Substitutions in an antibody Fv against a putative pterin-4-alpha-carbinolamine dehydratase

The target is a putative pterin-4-alpha-carbinolamine dehydratase from Bacillales: MGSKLTAEEVKARLSELESWTVEEGKWLVKKYRFPAFAGSIAFVNRIADIAEAMNHHPMIAIDYRMVTLRLTSWNAGGLTELDFASVARYDEAYVGNADQHMPQRLL

The starting Fv, with each chain numbered sequentially: VH: EVQLQESGAELMKPGASVKISCKATGYKLALYPTEWIKQRPGHSLEWIGEILAIVDSRYYNEKVKGKVTFTADASSNTAYMQLSSLTSEDSAVYYCARITYKDGYWGQGTTLTVSS VL: DIELTQSPATLSVTPGDSVSLSCRASQSINRFLHWYQQKSHESPRLLIKYATSLESGIPSRFSGSGSGTDFTLSINSVETEDFGVYFCQQTNSYPYTFGGGTKLDIK

In silico complex, binder last:
Amino acid sequence: MGSKLTAEEVKARLSELESWTVEEGKWLVKKYRFPAFAGSIAFVNRIADIAEAMNHHPMIAIDYRMVTLRLTSWNAGGLTELDFASVARYDEAYVGNADQHMPQRLL
Amino acid sequence: EVQLQESGAELMKPGASVKISCKATGYKLALYPTEWIKQRPGHSLEWIGEILAIVDSRYYNEKVKGKVTFTADASSNTAYMQLSSLTSEDSAVYYCARITYKDGYWGQGTTLTVSS
Amino acid sequence: DIELTQSPATLSVTPGDSVSLSCRASQSINRFLHWYQQKSHESPRLLIKYATSLESGIPSRFSGSGSGTDFTLSINSVETEDFGVYFCQQTNSYPYTFGGGTKLDIK
């Protein structure tokens, strides 16, 4: 789906996003931070729903309270419009879920 | 500048079908969900559903099952909502919208009147 | 379906008063709550997105607060142009739903 974007097109699309970077010319990468591990897991579950709905799946790394998403279009050999549409949905999930509280530890 | 322009008011007979258009300017419509919302006079807003054309995804409120069909045309940058088997309960203003975490834009509304 | 209950149904105030409008969700919607203003014969206008984020071009006298199930739209020093109906909407889960609205009338 969709052809590989040119470097100029990638730069233009990237300027519309916050805190996304391009690695190796073909990976959109962002790290998301949460106040608690439960928040990381809740976010990943919402990302999974988005990925299934779009039939387009990121690499997901969970490092405790930090989630790293990396996305490319393997069939196109780089970034496509579908990648940028997908990551916009990931940012929406974060804004709606970022306010997760630390678990309260009881004695 | 983002704008959503809907088709003009419609006067229809019961049992007919109507297709309402929503033309987007200032962004690629296929890359964002296009929301459809109904409002009967004196009533609250009712979410009908959405279309995300880049992945050919459509979600319909169960309340409109079998009544509504969403389509989109990338070349004209236009989304469509077709309502079938019209009844007086379908008389309302219909809005299209694009709402993101950064901003929200609404069409001007299409008034549909279904009269016997 | 997630039910949004707005209160009060009608609020009559004098320009210059400060007011708070309530929206309560039947289950947690995190911060996936948005506020709209609708004047007679007009399209709704987005005021607040994701519970607290002020839409560009909306006067700073509008603010939103809350997370989970209880949300508030506040208007500091109401102006005559603020009269109309205010709706909340959730986008946490399909089907998206709206509240019944609060009508803000001039006293």
């Amino acid at each position: 789906m969709g052809s590989k974007l040119t470097a100029e097109e990638v730069k233009a699309r990237l300027s519309e996003l916050e805190s996304w970077t391009v690695e190796e010319g073909k990976w959109l990468v962002k790290k998301y931070r949460f106040p608690a591990f439960a928040g990381s897991i809740a976010f990943v579950n919402r990302i999974a729903d988005i990925a299934e709905a779009m039939n387009h799946h990121p690499m997901i790394a969970i490092d405790y309270r930090m989630v790293t998403l990396r996305l490319t279009s393997w069939n196109a050999g780089g970034l496509t419009e579908l990648d940028f549409a997908s990551v916009a949905r990931y940012d929406e999930a974060y804004v709606g879920n970022a306010d997760q509280h630390m678990p309260q530890r009881l004695l | 500048e983002v704008q959503l322009q809907e088709s003009g008011a419609e006067l229809m007979k019961p049992g007919a079908s109507v297709k309402i258009s929503c033309k987007a300017t200032g962004y690629k419509l296929a890359l964002y969900p296009t929301e459809w919302i109904k409002q009967r006079p004196g009533h609250s807003l009712e979410w009908i559903g959405e279309i995300l054309a880049i992945v050919d995804s459509r979600y319909y409120n169960e309340k409109v099952k079998g009544k509504v069909t969403f389509t989109a045309d990338a070349s004209s940058n236009t989304a469509y909502m077709q309502l079938s088997s019209l009844t007086s309960e379908d008389s309302a203003v219909y809005y299209c919208a694009r709402i993101t975490y950064k901003d929200g834009y609404w069409g001007q509304g299409t008034t549909l009147t279904v009269s016997s | 379906d997630i039910e949004l209950t707005q209160s009060p149904a009608t609020l009559s105030v004098t320009p210059g008063d400060s007011v708070s409008l309530s929206c309560r969700a039947s289950q947690s919607i995190n911060r996936f709550l948005h506020w709209y203003q609708q004047k007679s014969h007009e399209s709704p206008r987005l005021l607040i997105k994701y519970a607290t984020s002020l839409e560009s071009g909306i006067p700073s006298r509008f603010s939103g607060s809350g997370s989970g199930t209880d949300f508030t739209l506040s208007i500091n020093s109401v102006e005559t142009e603020d009269f109309g109906v205010y709706f909340c909407q959730q986008t946490n889960s399909y089907p998206y739903t709206f509240g019944g609205g609060t009508k803000l009338d001039i006293k």

All structures and binding changes here are computed predictions, not lab measurements.

Round 1 changes heavy-chain Pro33 to Leu in CDR-H1, which is predicted to impair binding. Either side chain only grazes target Arg89. Elsewhere, the light-chain Thr91 backbone gains a hydrogen bond to target Arg46, and a like-charge approach to target Arg13 disappears. Neither sounds harmful, so the contacts don't explain the result. The starting design remains the current lead.

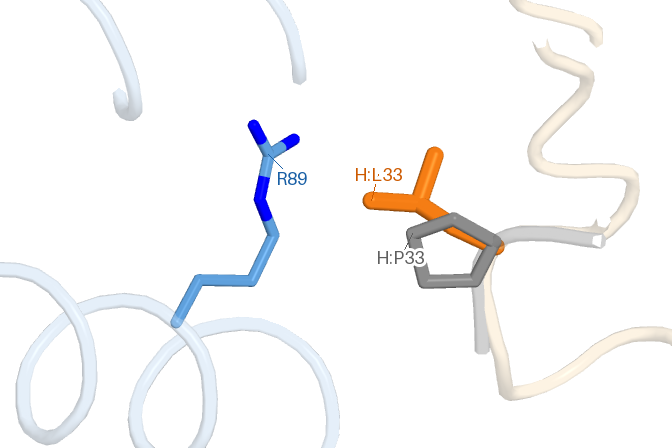
Heavy-chain Pro33 to Leu beside target Arg89, with the old side chain in gray, the new one in orange and the target in blue. Only one of the repeated predictions is pictured each time, with dashes for its possible hydrogen bonds; the discussion ignores those that don't recur across predictions.

In round 2, the light-chain Asn92 to Tyr variant is expected to bind about as well as the current lead. This CDR-L3 residue loses its side-chain hydrogen bond to target Arg46 but keeps the one from its backbone, and light-chain Thr91 adds another backbone bond. The amide therefore seems dispensable, though Tyr is not adopted.

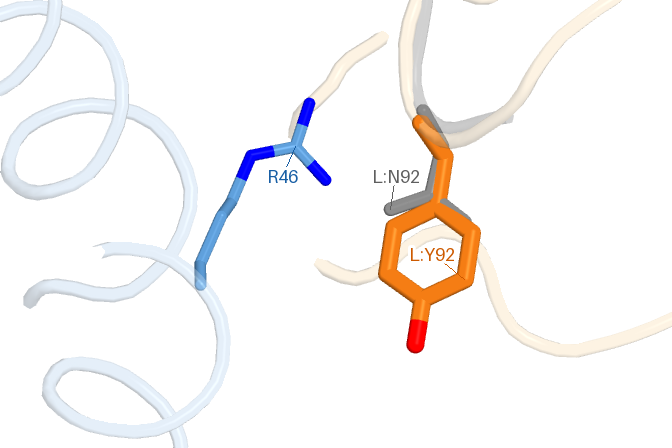
Light-chain Asn92 to Tyr, with target Arg46.

Round 3 pairs heavy-chain Val55 to Ile with heavy-chain Arg58 to Pro in CDR-H2. Predicted affinity improves, and both are carried forward. Ile55 lies against target Met54 as Val did, with an extra carbon to offer that nonpolar side chain. Heavy-chain Leu52 now joins it, while heavy-chain Leu31 and Pro33 settle against target Arg13 and Arg89, respectively. Position 58 has no lasting target contact, but proline could reshape the loop, so either substitution may be responsible.

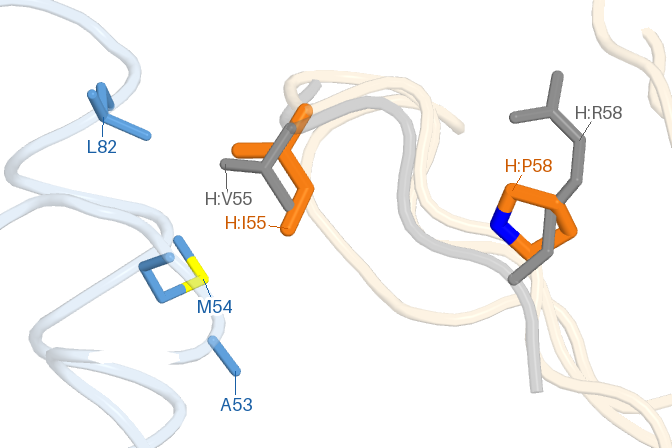
Heavy-chain Val55 to Ile and Arg58 to Pro, with target Ala53, Met54 and Leu82.

Introduced together in round 4, heavy-chain Leu31 to Ala and Ile55 to Val are expected to weaken binding. Leu31 rests on target Arg13 and Glu81, which Ala hardly reaches. Val55 still meets target Met54, but the recently gained contacts of heavy-chain Pro33 and Leu52 vanish. Lost packing plausibly outweighs a new salt bridge from heavy-chain Glu50 to target Arg89, and the pair is dropped.

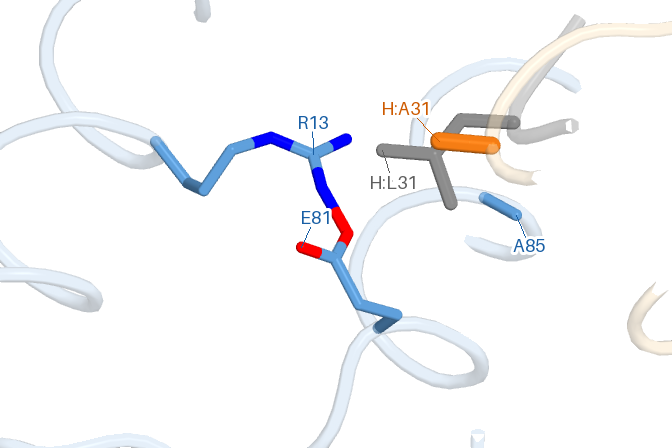
Heavy-chain Leu31 to Ala, with target Arg13, Glu81 and Ala85.

The round 5 variant, light-chain Thr91 to Val plus Asn92 to Asp, is predicted to bind more avidly and becomes the current lead. Both positions keep their backbone hydrogen bonds to target Arg46, and Asp92 turns a neutral side-chain hydrogen bond into a salt bridge. Offering that arginine a carboxylate of nearly the same shape as the amide is the natural explanation, although Val91 may contribute.

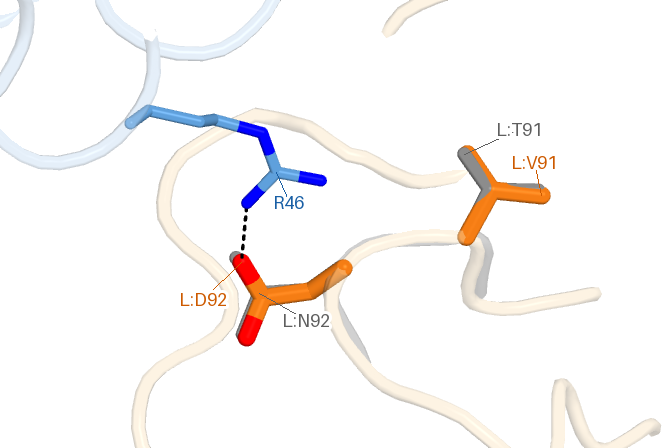
Light-chain Thr91 to Val and Asn92 to Asp, with target Arg46.

Round 6 takes heavy-chain Asp103 to Gly in CDR-H3. Modelled affinity improves, and Gly is kept. Neither residue holds a contact with the target, so the effect looks indirect. Target Glu92 gains hydrogen bonds from the heavy-chain Tyr101 backbone and from light-chain Tyr50, while light-chain Val91 loses its bond to target Arg46. Glycine may let the loop adjust, or removing a negative charge may ease the approach to an acidic stretch of helix.

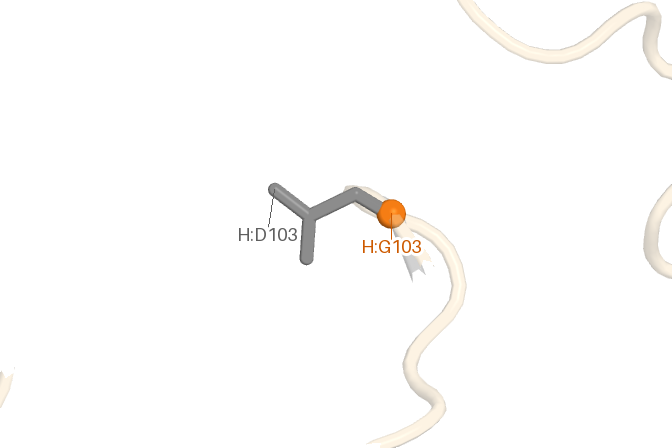
Heavy-chain Asp103 to Gly, with no target residue near enough to show.

In round 7, changing heavy-chain Pro33 to Lys impairs predicted binding, so Pro stays. Proline's packing against target Arg89 gives way to two positive charges side by side, and both new hydrogen bonds to target Glu92 go. Repulsion probably contributes, but uncharged Leu also fares worse here, suggesting that proline's compact shape or rigidity matters too.

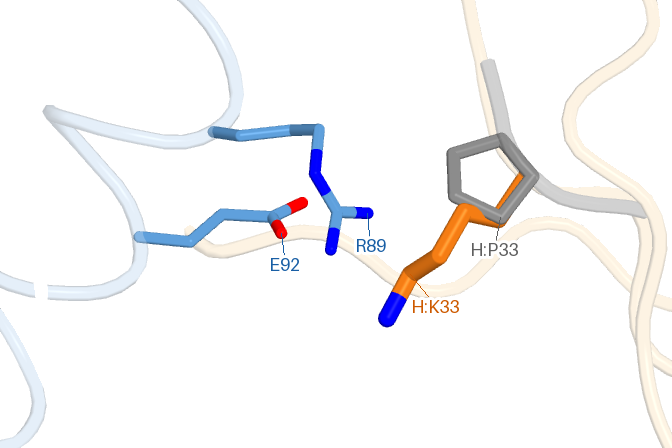
Heavy-chain Pro33 to Lys, with target Arg89 and Glu92.

Round 8's variant, light-chain Phe32 to Asp with Tyr50 to Phe, is expected to bind far less avidly than the current lead and is discarded. In CDR-L1, the Phe32 ring touches target Arg46, Ala93, Gly96 and Asn97. Asp forms a salt bridge with Arg46 but retains packing only against Gly96. In CDR-L2, Phe50 keeps the ring contacts yet cannot hydrogen bond to target Glu92. The new charge pair apparently cannot repay these combined losses.

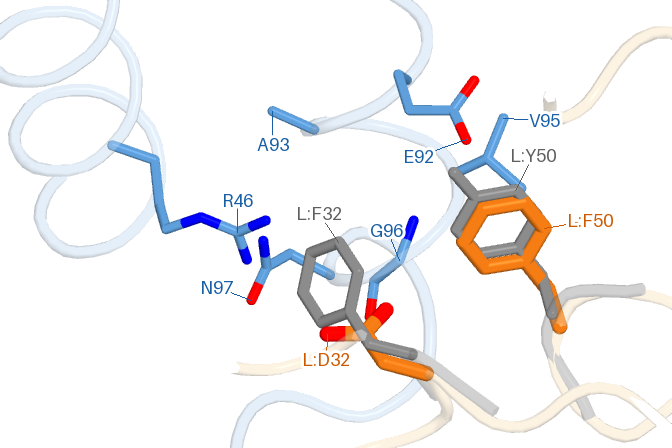
Light-chain Phe32 to Asp and Tyr50 to Phe, with target Arg46, Glu92, Ala93, Val95, Gly96 and Asn97.

Round 9 combines heavy-chain Tyr32 to Glu and Ile54 to Val. Computed affinity worsens, and neither is kept. Position 32 trades a hydrogen bond to target Glu16 for a salt bridge with target Arg89. Ile54 spans target Glu81, Leu82 and Ala85, whereas the shorter Val touches Leu82 and Met1. Thinner coverage of that helix could be the cost, but this round cannot separate the two substitutions.

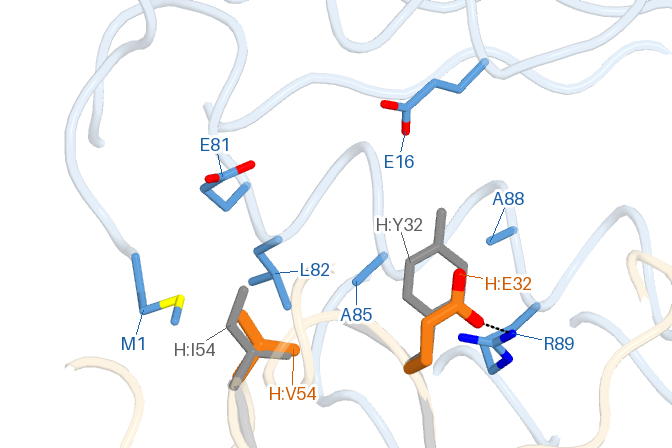
Heavy-chain Tyr32 to Glu and Ile54 to Val, with target Met1, Glu16, Glu81, Leu82, Ala85 and Arg89.

When introduced in round 10, heavy-chain Lys28 to Pro and Leu52 to Tyr are predicted to impair binding. Proline gives up both the packing and the salt bridge that Lys28 makes with target Glu81, and heavy-chain residues 31 to 33 each lose a contact. Tyr52 holds on to target Met54 and adds packing and a hydrogen bond at target Arg89, seemingly too little to offset a disturbed CDR-H1. The current lead stands.

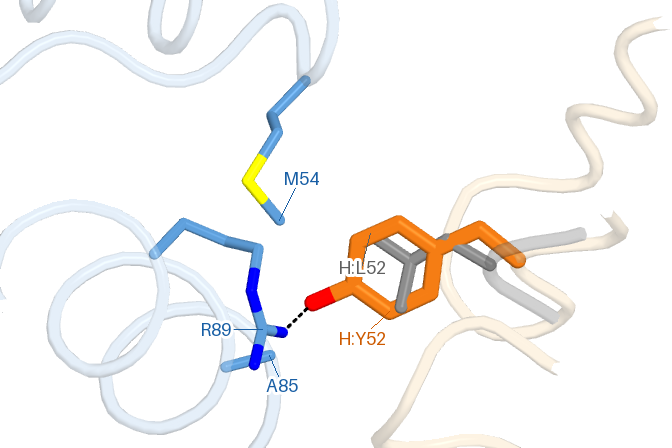
Heavy-chain Leu52 to Tyr, with target Met54, Ala85 and Arg89.

The heavy-chain Leu31 to His variant of round 11 is predicted to bind less avidly and is set aside. His still meets target Glu81 but not Arg13, and heavy-chain Lys28 loses its hold on Glu81. Read alongside the Ala variant, this suggests a need for a sizeable aliphatic group that can lie along the carbon stems of those charged target residues.

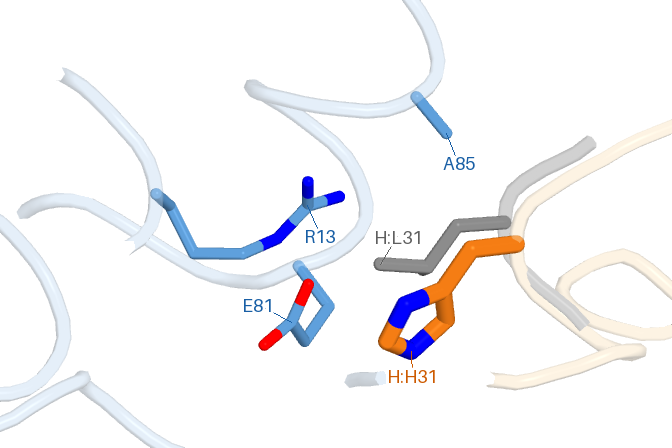
Heavy-chain Leu31 to His, with target Arg13, Glu81 and Ala85.

Round 12 brings light-chain Phe32 to Leu and Tyr50 to Lys. Predicted affinity falls sharply, and both are rejected. Leu32 abandons the ring's partners and touches only target Val95, while Lys50 hydrogen bonds to the target backbone at Asp91, Glu92 and Tyr94. The Fv shifts on the target, and heavy-chain Tyr101 comes away from Val95. The two light-chain rings may together help seat the antibody at this helix end.

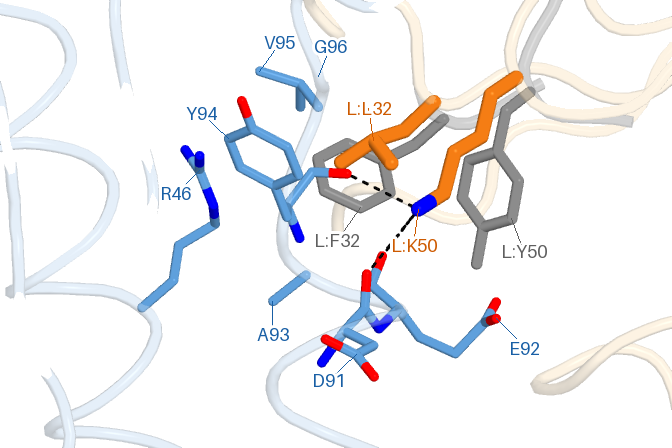
Light-chain Phe32 to Leu and Tyr50 to Lys, with target Arg46 and Asp91 through Gly96.

In round 13, heavy-chain Tyr32 to Asp and light-chain Asp92 to Glu together have little predicted effect on binding, leaving the current lead in place. The longer light-chain acid preserves the backbone bond and salt bridge to target Arg46. Heavy-chain Asp32 exchanges the bond to target Glu16 for a salt bridge with target Arg89. An acid thus seems tolerable there, which points suspicion for round 9 toward heavy-chain Val54.

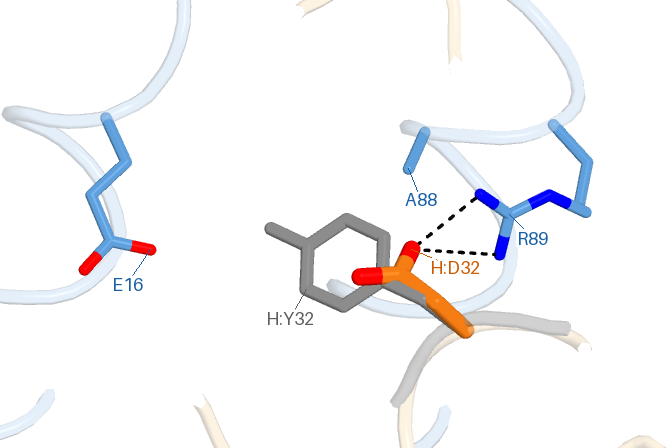
Heavy-chain Tyr32 to Asp, with target Glu16, Ala88 and Arg89.

Round 14's heavy-chain Ile54 to Leu variant is expected to bind less tightly, so Ile is retained. Leu keeps target Glu81 and Leu82 but, like Val, picks up Met1 and loses Ala85. Heavy-chain Lys28, Leu31 and Tyr32 also shed contacts. Since Leu and Ile are the same size, fit against this helix seems to depend on shape as well as hydrophobicity.

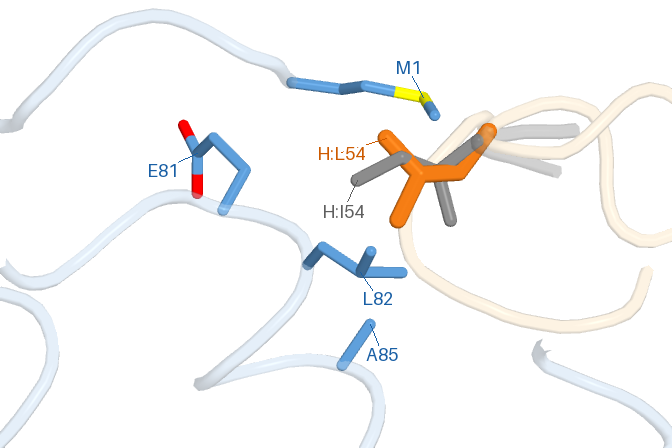
Heavy-chain Ile54 to Leu, with target Met1, Glu81, Leu82 and Ala85.

Round 15 is light-chain Arg31 to His plus Phe32 to Tyr. Modelled affinity worsens, and the pair is not kept. His31 preserves the backbone hydrogen bond to target Gly96 but reduces the salt bridge with target Asp99 to a hydrogen bond. Tyr32 adds hydrogen bonds to target Arg46, Asn97 and the Ala93 backbone, while losing its packing on Ala93. Polar groups must shed water to make such bonds, so these may gain little against the loss of a charge pair.

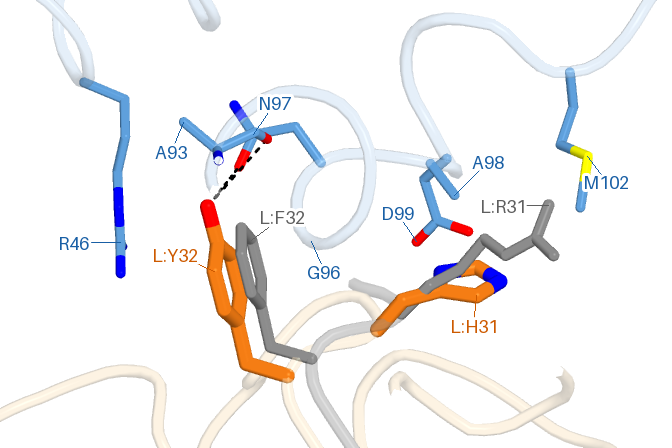
Light-chain Arg31 to His and Phe32 to Tyr, with target Arg46, Ala93 and Gly96 through Asp99.

Introduced alone in round 16, light-chain Phe32 to Ile is predicted to impair binding. Of the ring's target partners, Ile reaches only Gly96, and light-chain Asn30 loses its hydrogen bonds to target Asn97 and Gln100. This isolates the position and suggests that a broad, flat ring fills the site better than a branched hydrophobe. Phe stays.

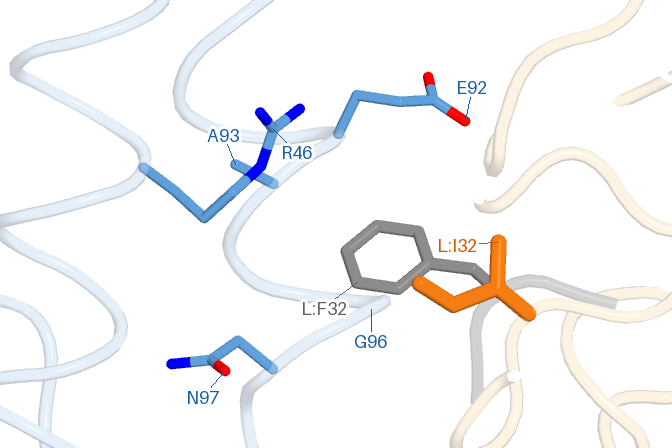
Light-chain Phe32 to Ile, with target Arg46, Glu92, Ala93, Gly96 and Asn97.

The round 17 variant, heavy-chain Lys28 to Arg with light-chain Arg31 to His, is predicted to bind less avidly and is dropped. Arg28 keeps the salt bridge to target Glu81 without lysine's packing. His31 stays on target Gly96 but loses Asp99 entirely. Both His31 variants forfeit that salt bridge and fare worse, which implicates it, though each carries a second substitution.

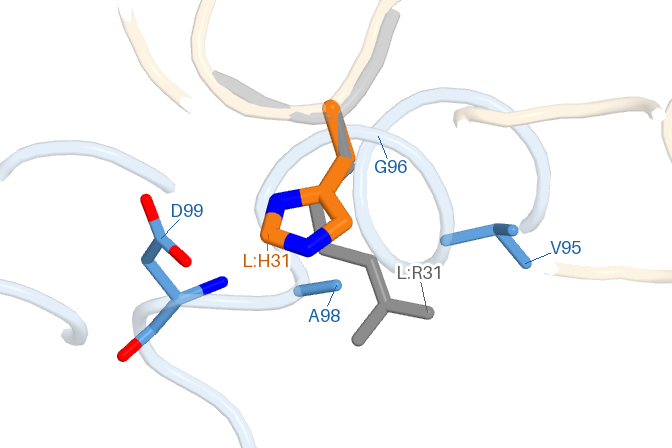
Light-chain Arg31 to His, with target Val95, Gly96, Ala98 and Asp99.

Round 18 changes light-chain Asn30 to Leu and Tyr94 to His. Predicted affinity is about maintained, and the current lead is unchanged. Leu30 replaces hydrogen bonds to target Asn97 and Gln100 with packing against Gln100, while neither residue at light-chain position 94 engages the target consistently. Those hydrogen bonds appear replaceable.

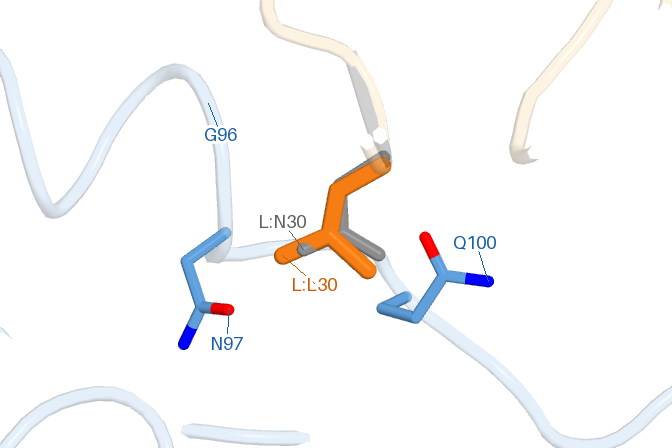
Light-chain Asn30 to Leu, with target Gly96, Asn97 and Gln100.

The best design overall is the one from round 6, carrying heavy-chain Val55 to Ile, Arg58 to Pro and Asp103 to Gly, plus light-chain Thr91 to Val and Asn92 to Asp. Its interface is modelled with confidence, and it is predicted to bind far better than the start.

Its sequence: VH: EVQLQESGAELMKPGASVKISCKATGYKLALYPTEWIKQRPGHSLEWIGEILAIIDSPYYNEKVKGKVTFTADASSNTAYMQLSSLTSEDSAVYYCARITYKGGYWGQGTTLTVSS VL: DIELTQSPATLSVTPGDSVSLSCRASQSINRFLHWYQQKSHESPRLLIKYATSLESGIPSRFSGSGSGTDFTLSINSVETEDFGVYFCQQVDSYPYTFGGGTKLDIK

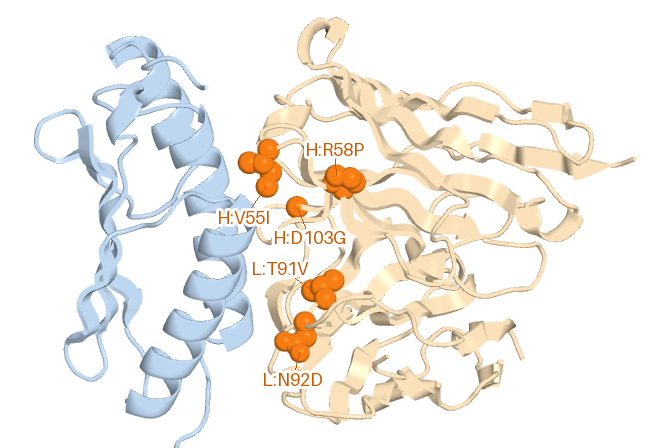
The final complex, with the target in pale blue, the Fv in pale orange and the substituted side chains as orange spheres.

For this target, the predictions favor closely fitted packing flanked by salt bridges. On the light chain, that means Phe32 and Tyr50 against the target's Glu92 to Asn97 stretch, an acid at position 92 for target Arg46, and probably Arg31 for target Asp99. On the heavy chain, they favor aliphatic Leu31 and Ile54 around target Glu81, probably with Lys28 supplying the countercharge, along with Leu52 and Ile55 on target Met54 and Pro33 by target Arg89. Heavy-chain Tyr101 covers target Asp91, Glu92 and Val95, with Gly preferred over Asp nearby at heavy-chain position 103.

The predictions argue against losing the ring at light-chain position 32, shrinking or reshaping the fitted heavy-chain aliphatic residues, and placing a positive charge beside target Arg89. They also discourage trading established packing for new polar contacts, since the hydrogen bonds and salt bridge that accompany predicted gains all leave that packing intact.